# Fitting a helical minibinder to a SnoaL-like domain

The surface covered by this binder was mostly helical, with a short stretch of strand at one edge. It combined a hydrophobic patch of leucine, proline, phenylalanine and alanine with a border rich in acidic side chains. It belonged to a SnoaL-like domain-containing protein from Actinomycetes, and the binder had 82 residues.

Target sequence: MADPDLLVERYLAALEAADLDAVLALFAPDATVVSPLYGTLPAREFYPVLFADTAESRLTLKATMRGTRDGRDLVSFWFDFDWTLASGEPAPFSVVDVAELDEEGRIERLTIVYDTAPIRGAFDRQRPDVDQDEATAGA

Starting binder: SLSREERQRRAAAEIVSGLQSAVIRENANEYALKALLRMVRSPAYRRMLIRRLGGNARAADAAIREQRAFLERQLAEVRRRQ

A model of the two together, with the target as the first chain:
Amino acid sequence: MADPDLLVERYLAALEAADLDAVLALFAPDATVVSPLYGTLPAREFYPVLFADTAESRLTLKATMRGTRDGRDLVSFWFDFDWTLASGEPAPFSVVDVAELDEEGRIERLTIVYDTAPIRGAFDRQRPDVDQDEATAGA
Amino acid sequence: SLSREERQRRAAAEIVSGLQSAVIRENANEYALKALLRMVRSPAYRRMLIRRLGGNARAADAAIREQRAFLERQLAEVRRRQ
């Protein structure tokens, strides 16, 4: 994929639709996502987890920025993520993603940058993979 | 009519095939398979499939059943090899 604006449009549409096949089609096979809530995961693991934790997403693009790094294309985009968690709790945030592209124009690394503090509580209450110490502490 | 129903049937088959192909192509491990099972059971995924199938909840639920059966088989296979 060579059109950065089309890449961003397709990514946000796939994300809003919770369409795993559509979102992963934009990524390189071994691509990673760096998330301040989920940590660093392969894209193929991150999106299933994100979608499993989501009841609804409404995404509003605000700006797209383009550049290069060491001969590789770089796309950054700023948007609002109106996230409703599977629990029903709202967890909205404003976010900048930085997508590092491979030679075929696929995302090989997506870095997600936002402030988690306002939504951390709602997210932690819903965590589906709660370790025993966290669950015991909450009781 | 028949054209709408044929489009819905093809779309459902493509959605099922797409997930299966992605799992095989990515050589999904136990972690990814468990997450995918959570995804296909989620309200958001069901709503997305219903939308893509023209509001056809029956077709969406049938596709989800097929995807879930596939993922369960893949997870069992991965666990058997461990």

All structures and outcomes here were computed, and none was checked by experiment. A script built each candidate from the best design so far, called the template, and mutations were kept only when the candidate scored above it.

## Candidate 1

With glutamate in place of Gly18, isoleucine in place of Met39 and tryptophan in place of Arg47, predicted affinity fell sharply. No reliable binding arrangement emerged. In the template, Met39 on the second helix had rested against the target's Leu20, Pro48 and Phe51, Arg47 had hydrogen-bonded to the backbone of target Ala55, and Gly18 had grazed target Asp21. Any of the three mutations could have been responsible.

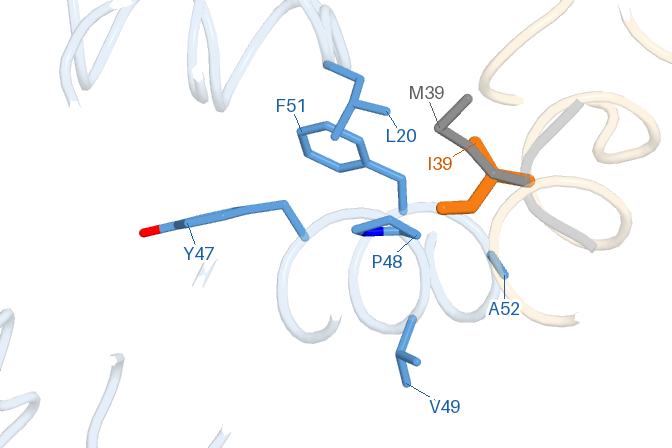
Isoleucine in place of Met39, overlaid on the template near target Leu20, Pro48 and Phe51, with the old side chain gray, the new one orange and target residues blue. The close-ups each come from a single predicted structure, whose polar contacts are dashed; the text follows the consensus of the predictions, so the two can differ.

## Candidate 2

Asparagine in place of Arg38 scored far below the template. This second-helix arginine had lain against the target's Ala52 and formed a salt bridge with its Asp53. Asparagine is shorter and neutral, so losing that charge pair may explain why the binder found no convincing position.

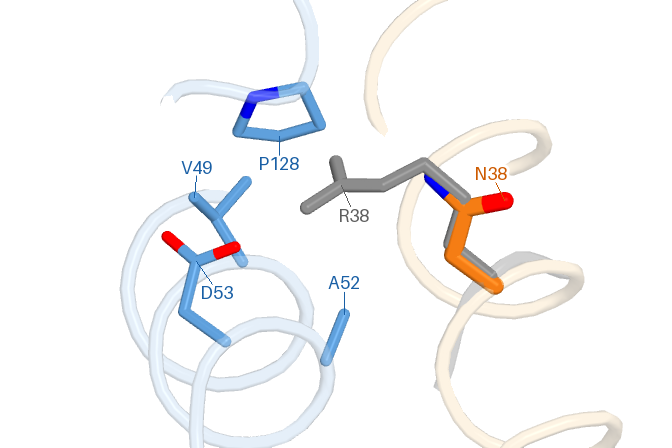
Asparagine in place of Arg38, overlaid near target Ala52 and Asp53.

## Candidate 3

Asparagine in place of Tyr31, glycine in place of Ser42 and tyrosine in place of Arg47 lowered predicted affinity greatly. The placement became uncertain. Tyr31 had leaned on the target's Glu45, while Ser42, in a loop, had only brushed target Phe51 and Ala52. Arg47, with its backbone hydrogen bond, was also replaced, so the cause could not be isolated.

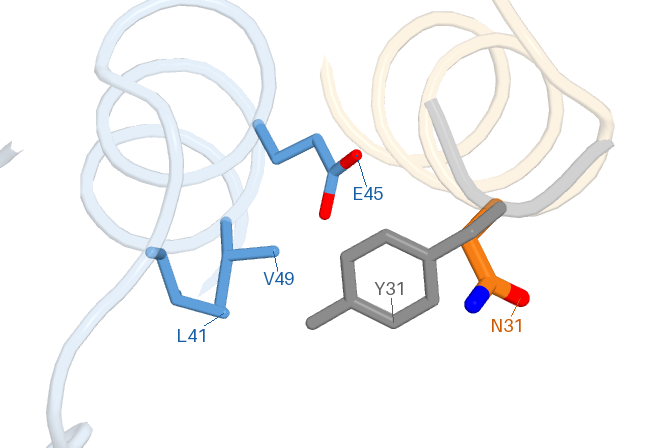
Asparagine in place of Tyr31, overlaid near target Glu45 and Val49.

## Candidate 4

With threonine in place of Ala44, the candidate scored below the template. The alanine, on the third helix, had sat against the target's Ala55. A branched side chain may have crowded this close approach, though the predicted complex was too uncertain to show it.

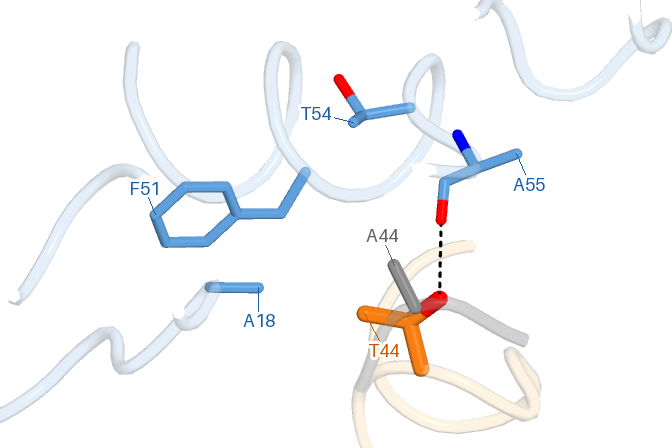
Threonine in place of Ala44, with target Phe51, Thr54 and Ala55.

## Candidate 5

Leucine in place of Asn29 made predicted affinity fall. This loop residue had made only glancing contact with the target's Glu45, and the mutant had no dependable placement. Leucine cannot hydrogen-bond to a carboxylate, but so light a contact explained little.

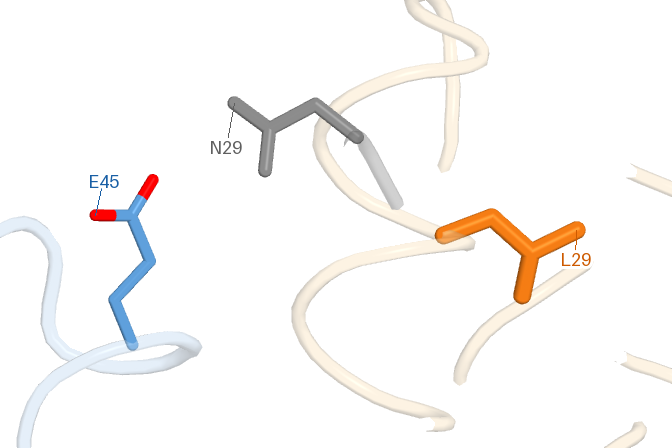
Leucine in place of Asn29, overlaid near target Glu45.

## Candidate 6

Glutamine in place of Met39 sent predicted affinity steeply down. The binder no longer docked convincingly. Glutamine is about as long as methionine, but its polar amide was probably a poor partner for the target's hydrophobic Leu20, Pro48 and Phe51.

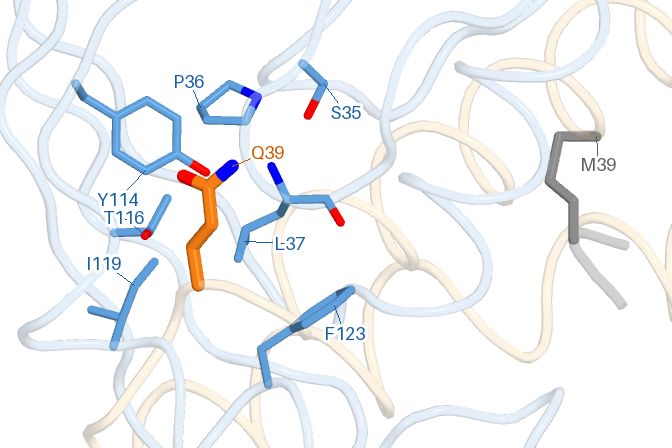
Glutamine in place of Met39, overlaid on the template's pose, with target Pro36, Leu37 and Tyr114 among the residues drawn.

## Candidate 7

The candidate with asparagine in place of Arg52 scored well below the template. The arginine had reached from the third helix to form a salt bridge with the target's Asp19. No firm pose remained, suggesting that the starting design depended on this charge pair.

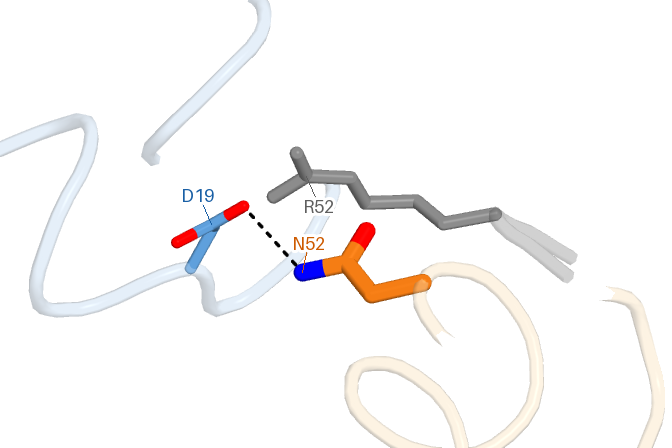
Asparagine in place of Arg52, with target Asp19.

## Candidate 8

Phenylalanine in place of Met39 produced a large fall in predicted affinity. The side chain stayed hydrophobic, yet the binder lost its defined position. In this template, a rigid ring may have fitted the target's Leu20, Pro48 and Phe51 less easily than flexible methionine did.

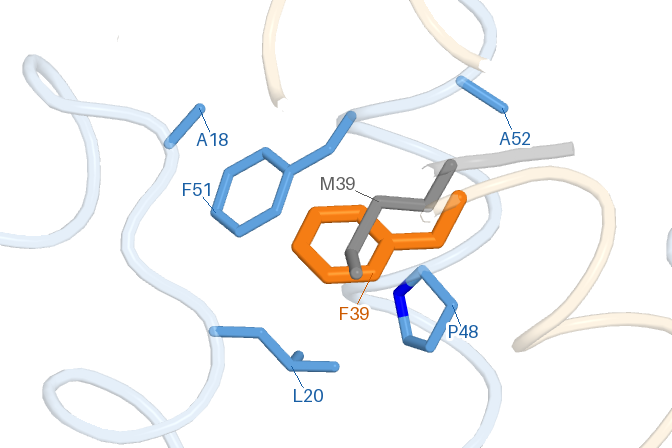
Phenylalanine in place of Met39, with target Leu20, Pro48 and Phe51.

## Candidate 9

Arginine in place of Met48 produced a large rise in predicted affinity. The methionine, on the third helix, had lain across the target's Ala17, Ala18 and Asp19. Arginine instead hydrogen-bonded to the backbone of target Ala55. Its long, positively charged side chain plausibly suited this acidic edge of the site, and the candidate became the template.

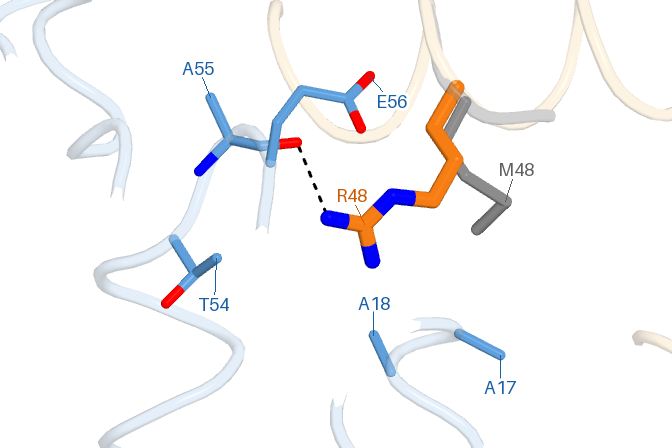
Arginine in place of Met48, with the old binder overlaid on the new pose near target Ala17, Ala18 and Ala55.

## Candidate 10

With phenylalanine in place of Tyr31, the design scored far below the new template. Tyr31 had by now been touching the target's Glu45 and Val49. The mutant was modelled in a different pose, its ring against target residues including Met65, Leu74 and Val98. The local contacts did not explain why removing one hydroxyl had so large an effect.

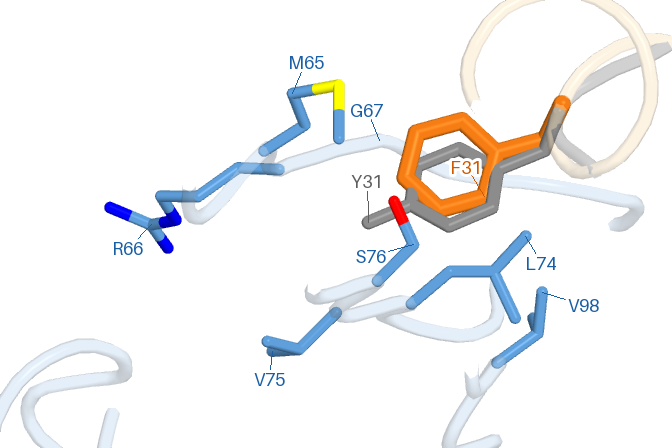
Phenylalanine in place of Tyr31, with the old binder overlaid on the new pose near target Met65, Leu74 and Val98.

## Candidate 11

Histidine in place of Asn29, tryptophan in place of Ala35 and histidine in place of Arg38 cut predicted affinity heavily. In the template, Asn29 had hydrogen-bonded to the target's Glu45, Ala35 had nestled against its Pro48 and Val49, and Arg38 had paired with its Asp53. Disturbed polar contacts, added bulk or both could have left this candidate without a credible pose.

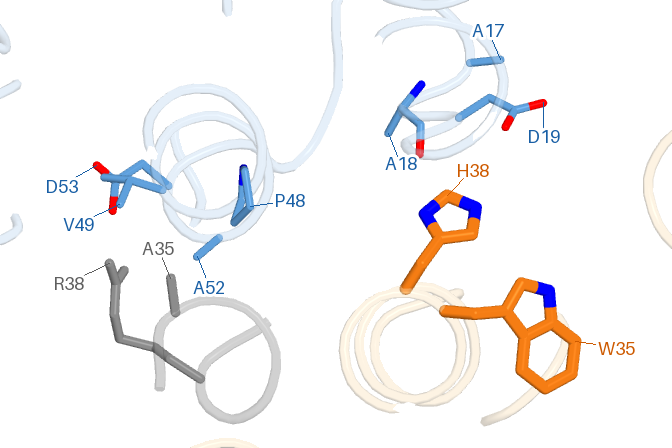
Tryptophan in place of Ala35 and histidine in place of Arg38, overlaid near target Pro48, Val49 and Asp53.

## Candidate 12

Tryptophan in place of Tyr31, phenylalanine in place of Leu36 and serine in place of Ala44 together scored far below the template. Trp31 kept the contact with target Glu45 but lost Val49, while Phe36 met target Leu20 and Pro48 as leucine had. Ser44 traded contact with target Ala55 for hydrogen bonds to the backbone of Phe51, Ala52 and Thr54.

Elsewhere, the binder's Ala32 and Met39 gained contacts, but on its first helix Ala22 left target Leu20 and Asp21, and Arg25 lost its hydrogen bond to Asp21. That loosening may have outweighed the gains.

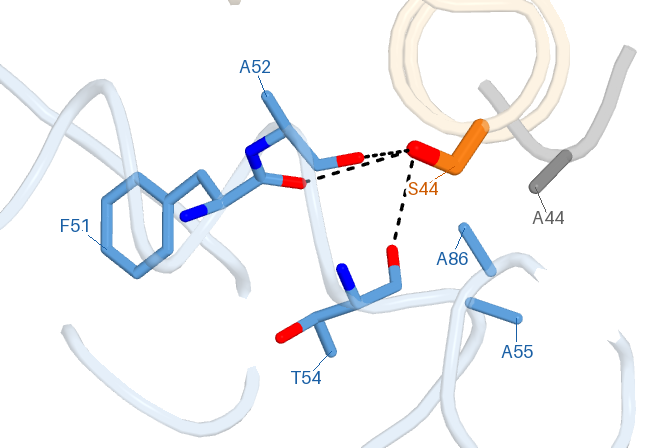
Serine in place of Ala44, with target Phe51, Ala52 and Thr54.

## Candidate 13

Given asparagine in place of Lys34, leucine in place of Ala35 and tyrosine in place of Arg48, the design fell a long way in predicted affinity. Its position could not be resolved. Lys34 had made no consistent contact, so crowding at the target's Pro48 and Val49, or losing the bond from Arg48 to target Ala55, seemed likelier causes.

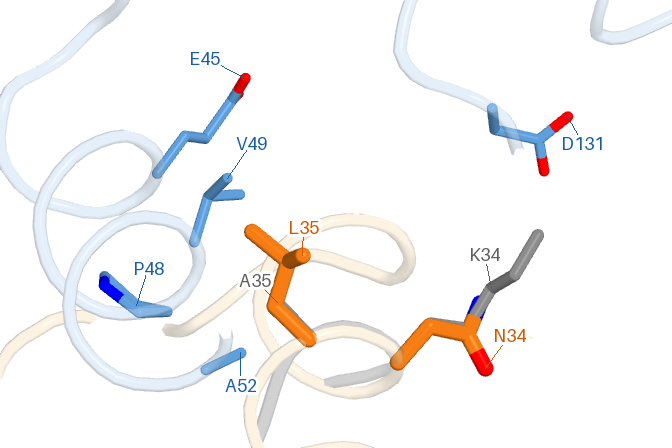
Leucine in place of Ala35 and asparagine in place of Lys34, overlaid near target Glu45, Pro48 and Val49.

## Candidate 14

Glutamate in place of Arg25, tryptophan in place of Glu26 and phenylalanine in place of Tyr31 scored much lower than the template. No trustworthy complex was predicted. Arg25 had held the target's Asp21 by a salt bridge and a backbone hydrogen bond, and Glu26 had touched target Leu24. Reversing the charge probably introduced repulsion, although Phe31 alone had already been costly in this template.

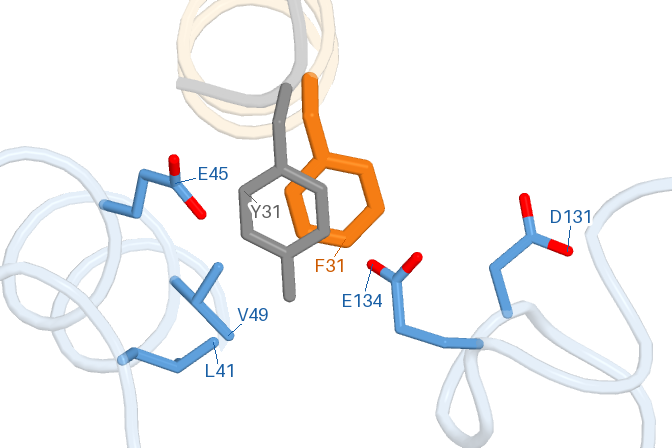
Phenylalanine in place of Tyr31, overlaid near target Glu45 and Val49.

## Candidate 15

Predicted affinity fell markedly with histidine in place of Arg48. The mutant had no well-defined pose. Histidine is shorter and usually neutral, so it probably could neither reach the backbone of target Ala55 nor complement the nearby acids.

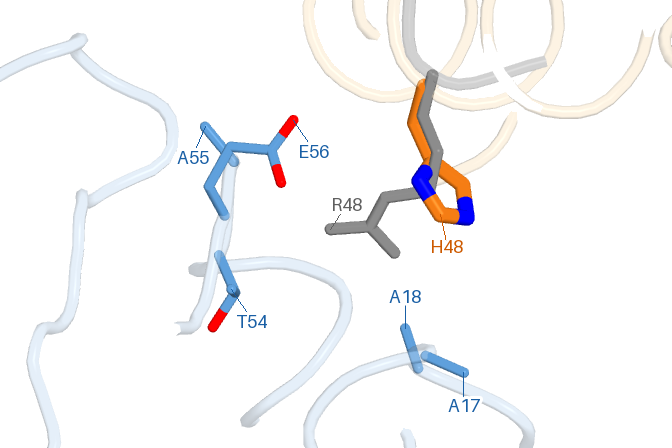
Histidine in place of Arg48, overlaid near target Ala55 and Glu56.

## Candidate 16

Threonine in place of Ala35 left the candidate scoring far below the template. Alanine's methyl group had fitted against the target's Pro48 and Val49. As with the tryptophan and leucine candidates, no secure pose was found, and this single mutation suggested there was little room for anything larger.

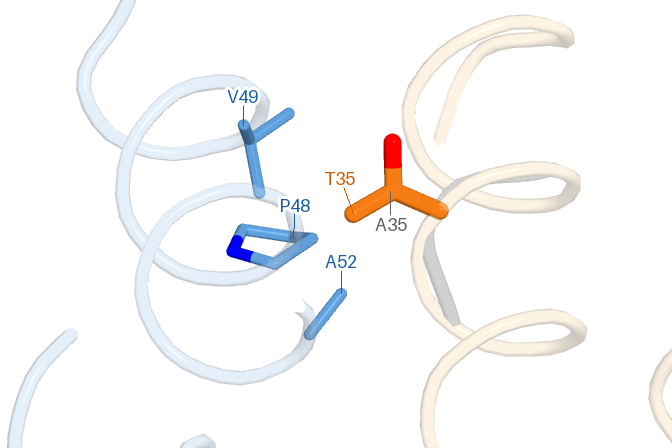
Threonine in place of Ala35, overlaid near target Pro48 and Val49.

## Candidate 17

With glutamate in place of Leu36, predicted affinity dropped steeply. Leucine, on the second helix, had covered the target's Leu20 and Pro48. Burying a negative charge against these nonpolar residues would be costly, which may be why the binder failed to settle.

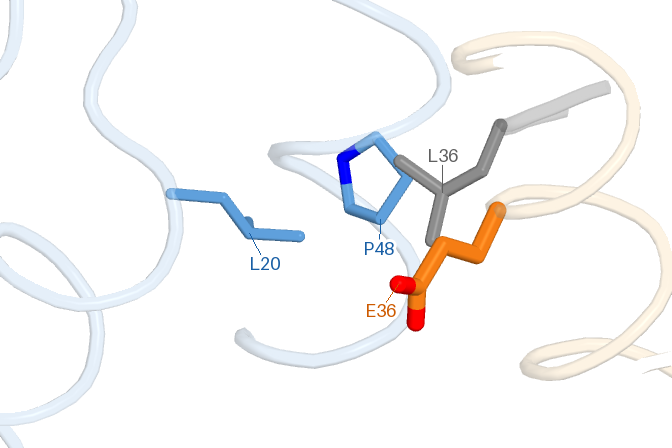
Glutamate in place of Leu36, with target Leu20 and Pro48.

## Candidate 18

With methionine in place of Ala28, predicted affinity rose. The alanine, in the loop between the first two helices, had made no lasting contact. Methionine reached the target's Leu20 and Pro48, apparently extending the hydrophobic core of the interface. It joined Arg48 in the template.

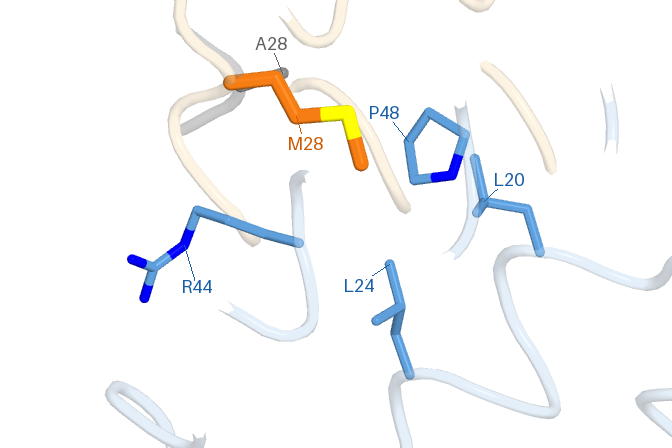
Methionine in place of Ala28, with target Leu20 and Pro48.

## Candidate 19

Arginine in place of Ser21, phenylalanine in place of Tyr31 and tryptophan in place of Met39 scored above the template. The binder's Ser21 had only skimmed the target's Asp21, whereas arginine lay against it and formed a salt bridge. Phe31 retained contact with target Glu45 and Val49, and Trp39 added target Ala18 to the Phe51 and Ala52 that methionine had touched in this template. The binder's Arg48 gained a hydrogen bond to the backbone of target Glu16, while its Met28 lost target Leu20 and its Ala32 lost target Pro48.

All three mutations were kept, though none could be credited individually. Phenylalanine had fared badly at both 31 and 39 earlier, so tolerance for these rings probably depended on the surrounding sequence.

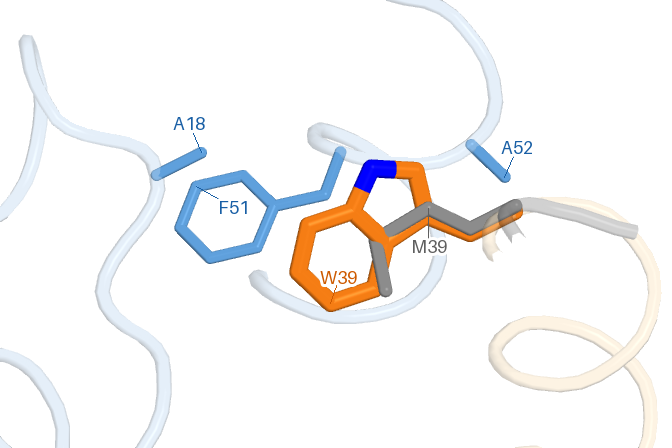
Tryptophan in place of Met39, with target Ala18, Phe51 and Ala52.

## What the target asked of a binder

Candidate 19 was the best design overall, with a confidently predicted interface and predicted affinity far above that of the start. It carried five mutations: Arg21, Met28, Phe31, Trp39 and Arg48.

Final binder: SLSREERQRRAAAEIVSGLQRAVIRENMNEFALKALLRWVRSPAYRRRLIRRLGGNARAADAAIREQRAFLERQLAEVRRRQ

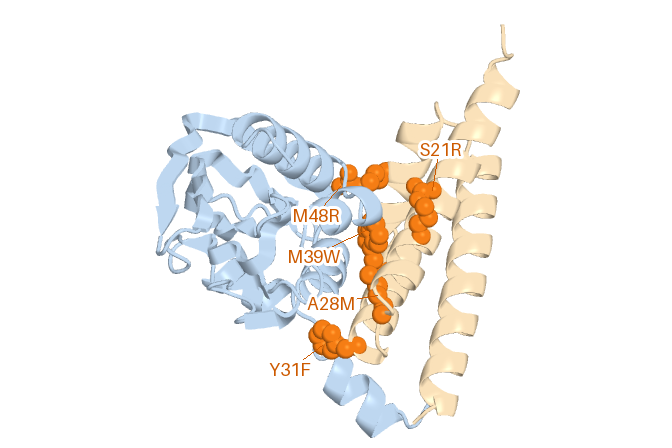
The final complex, with the target pale blue, the binder pale orange and the mutated side chains as orange spheres.

The predictions favored nonpolar side chains over the target's Leu20, Pro48, Val49 and Phe51, supplied by the binder's Met28, Phe31, Leu36 and Trp39. Phe31 and Trp39 were supported only as part of the last combination. Where the binder came closest, at its positions 35 and 44, alanine was preferred.

Around that core, the predictions favored arginine. The binder's Arg21 and Arg25 paired with target Asp21, Arg38 with Asp53 and Arg51 with Glu56, while Arg48 bonded to the backbone of target Glu16 and Ala55. The binder's Asn29 added a hydrogen bond to target Glu45. Its Arg52 had mattered in the starting design, although the salt bridge was absent from the final interface.

The changes to avoid, by these predictions, were shortening the arginines at binder positions 38, 48 and 52, enlarging the two close-fitting alanines, making Asn29 hydrophobic, and putting polar or charged groups at 36 or 39.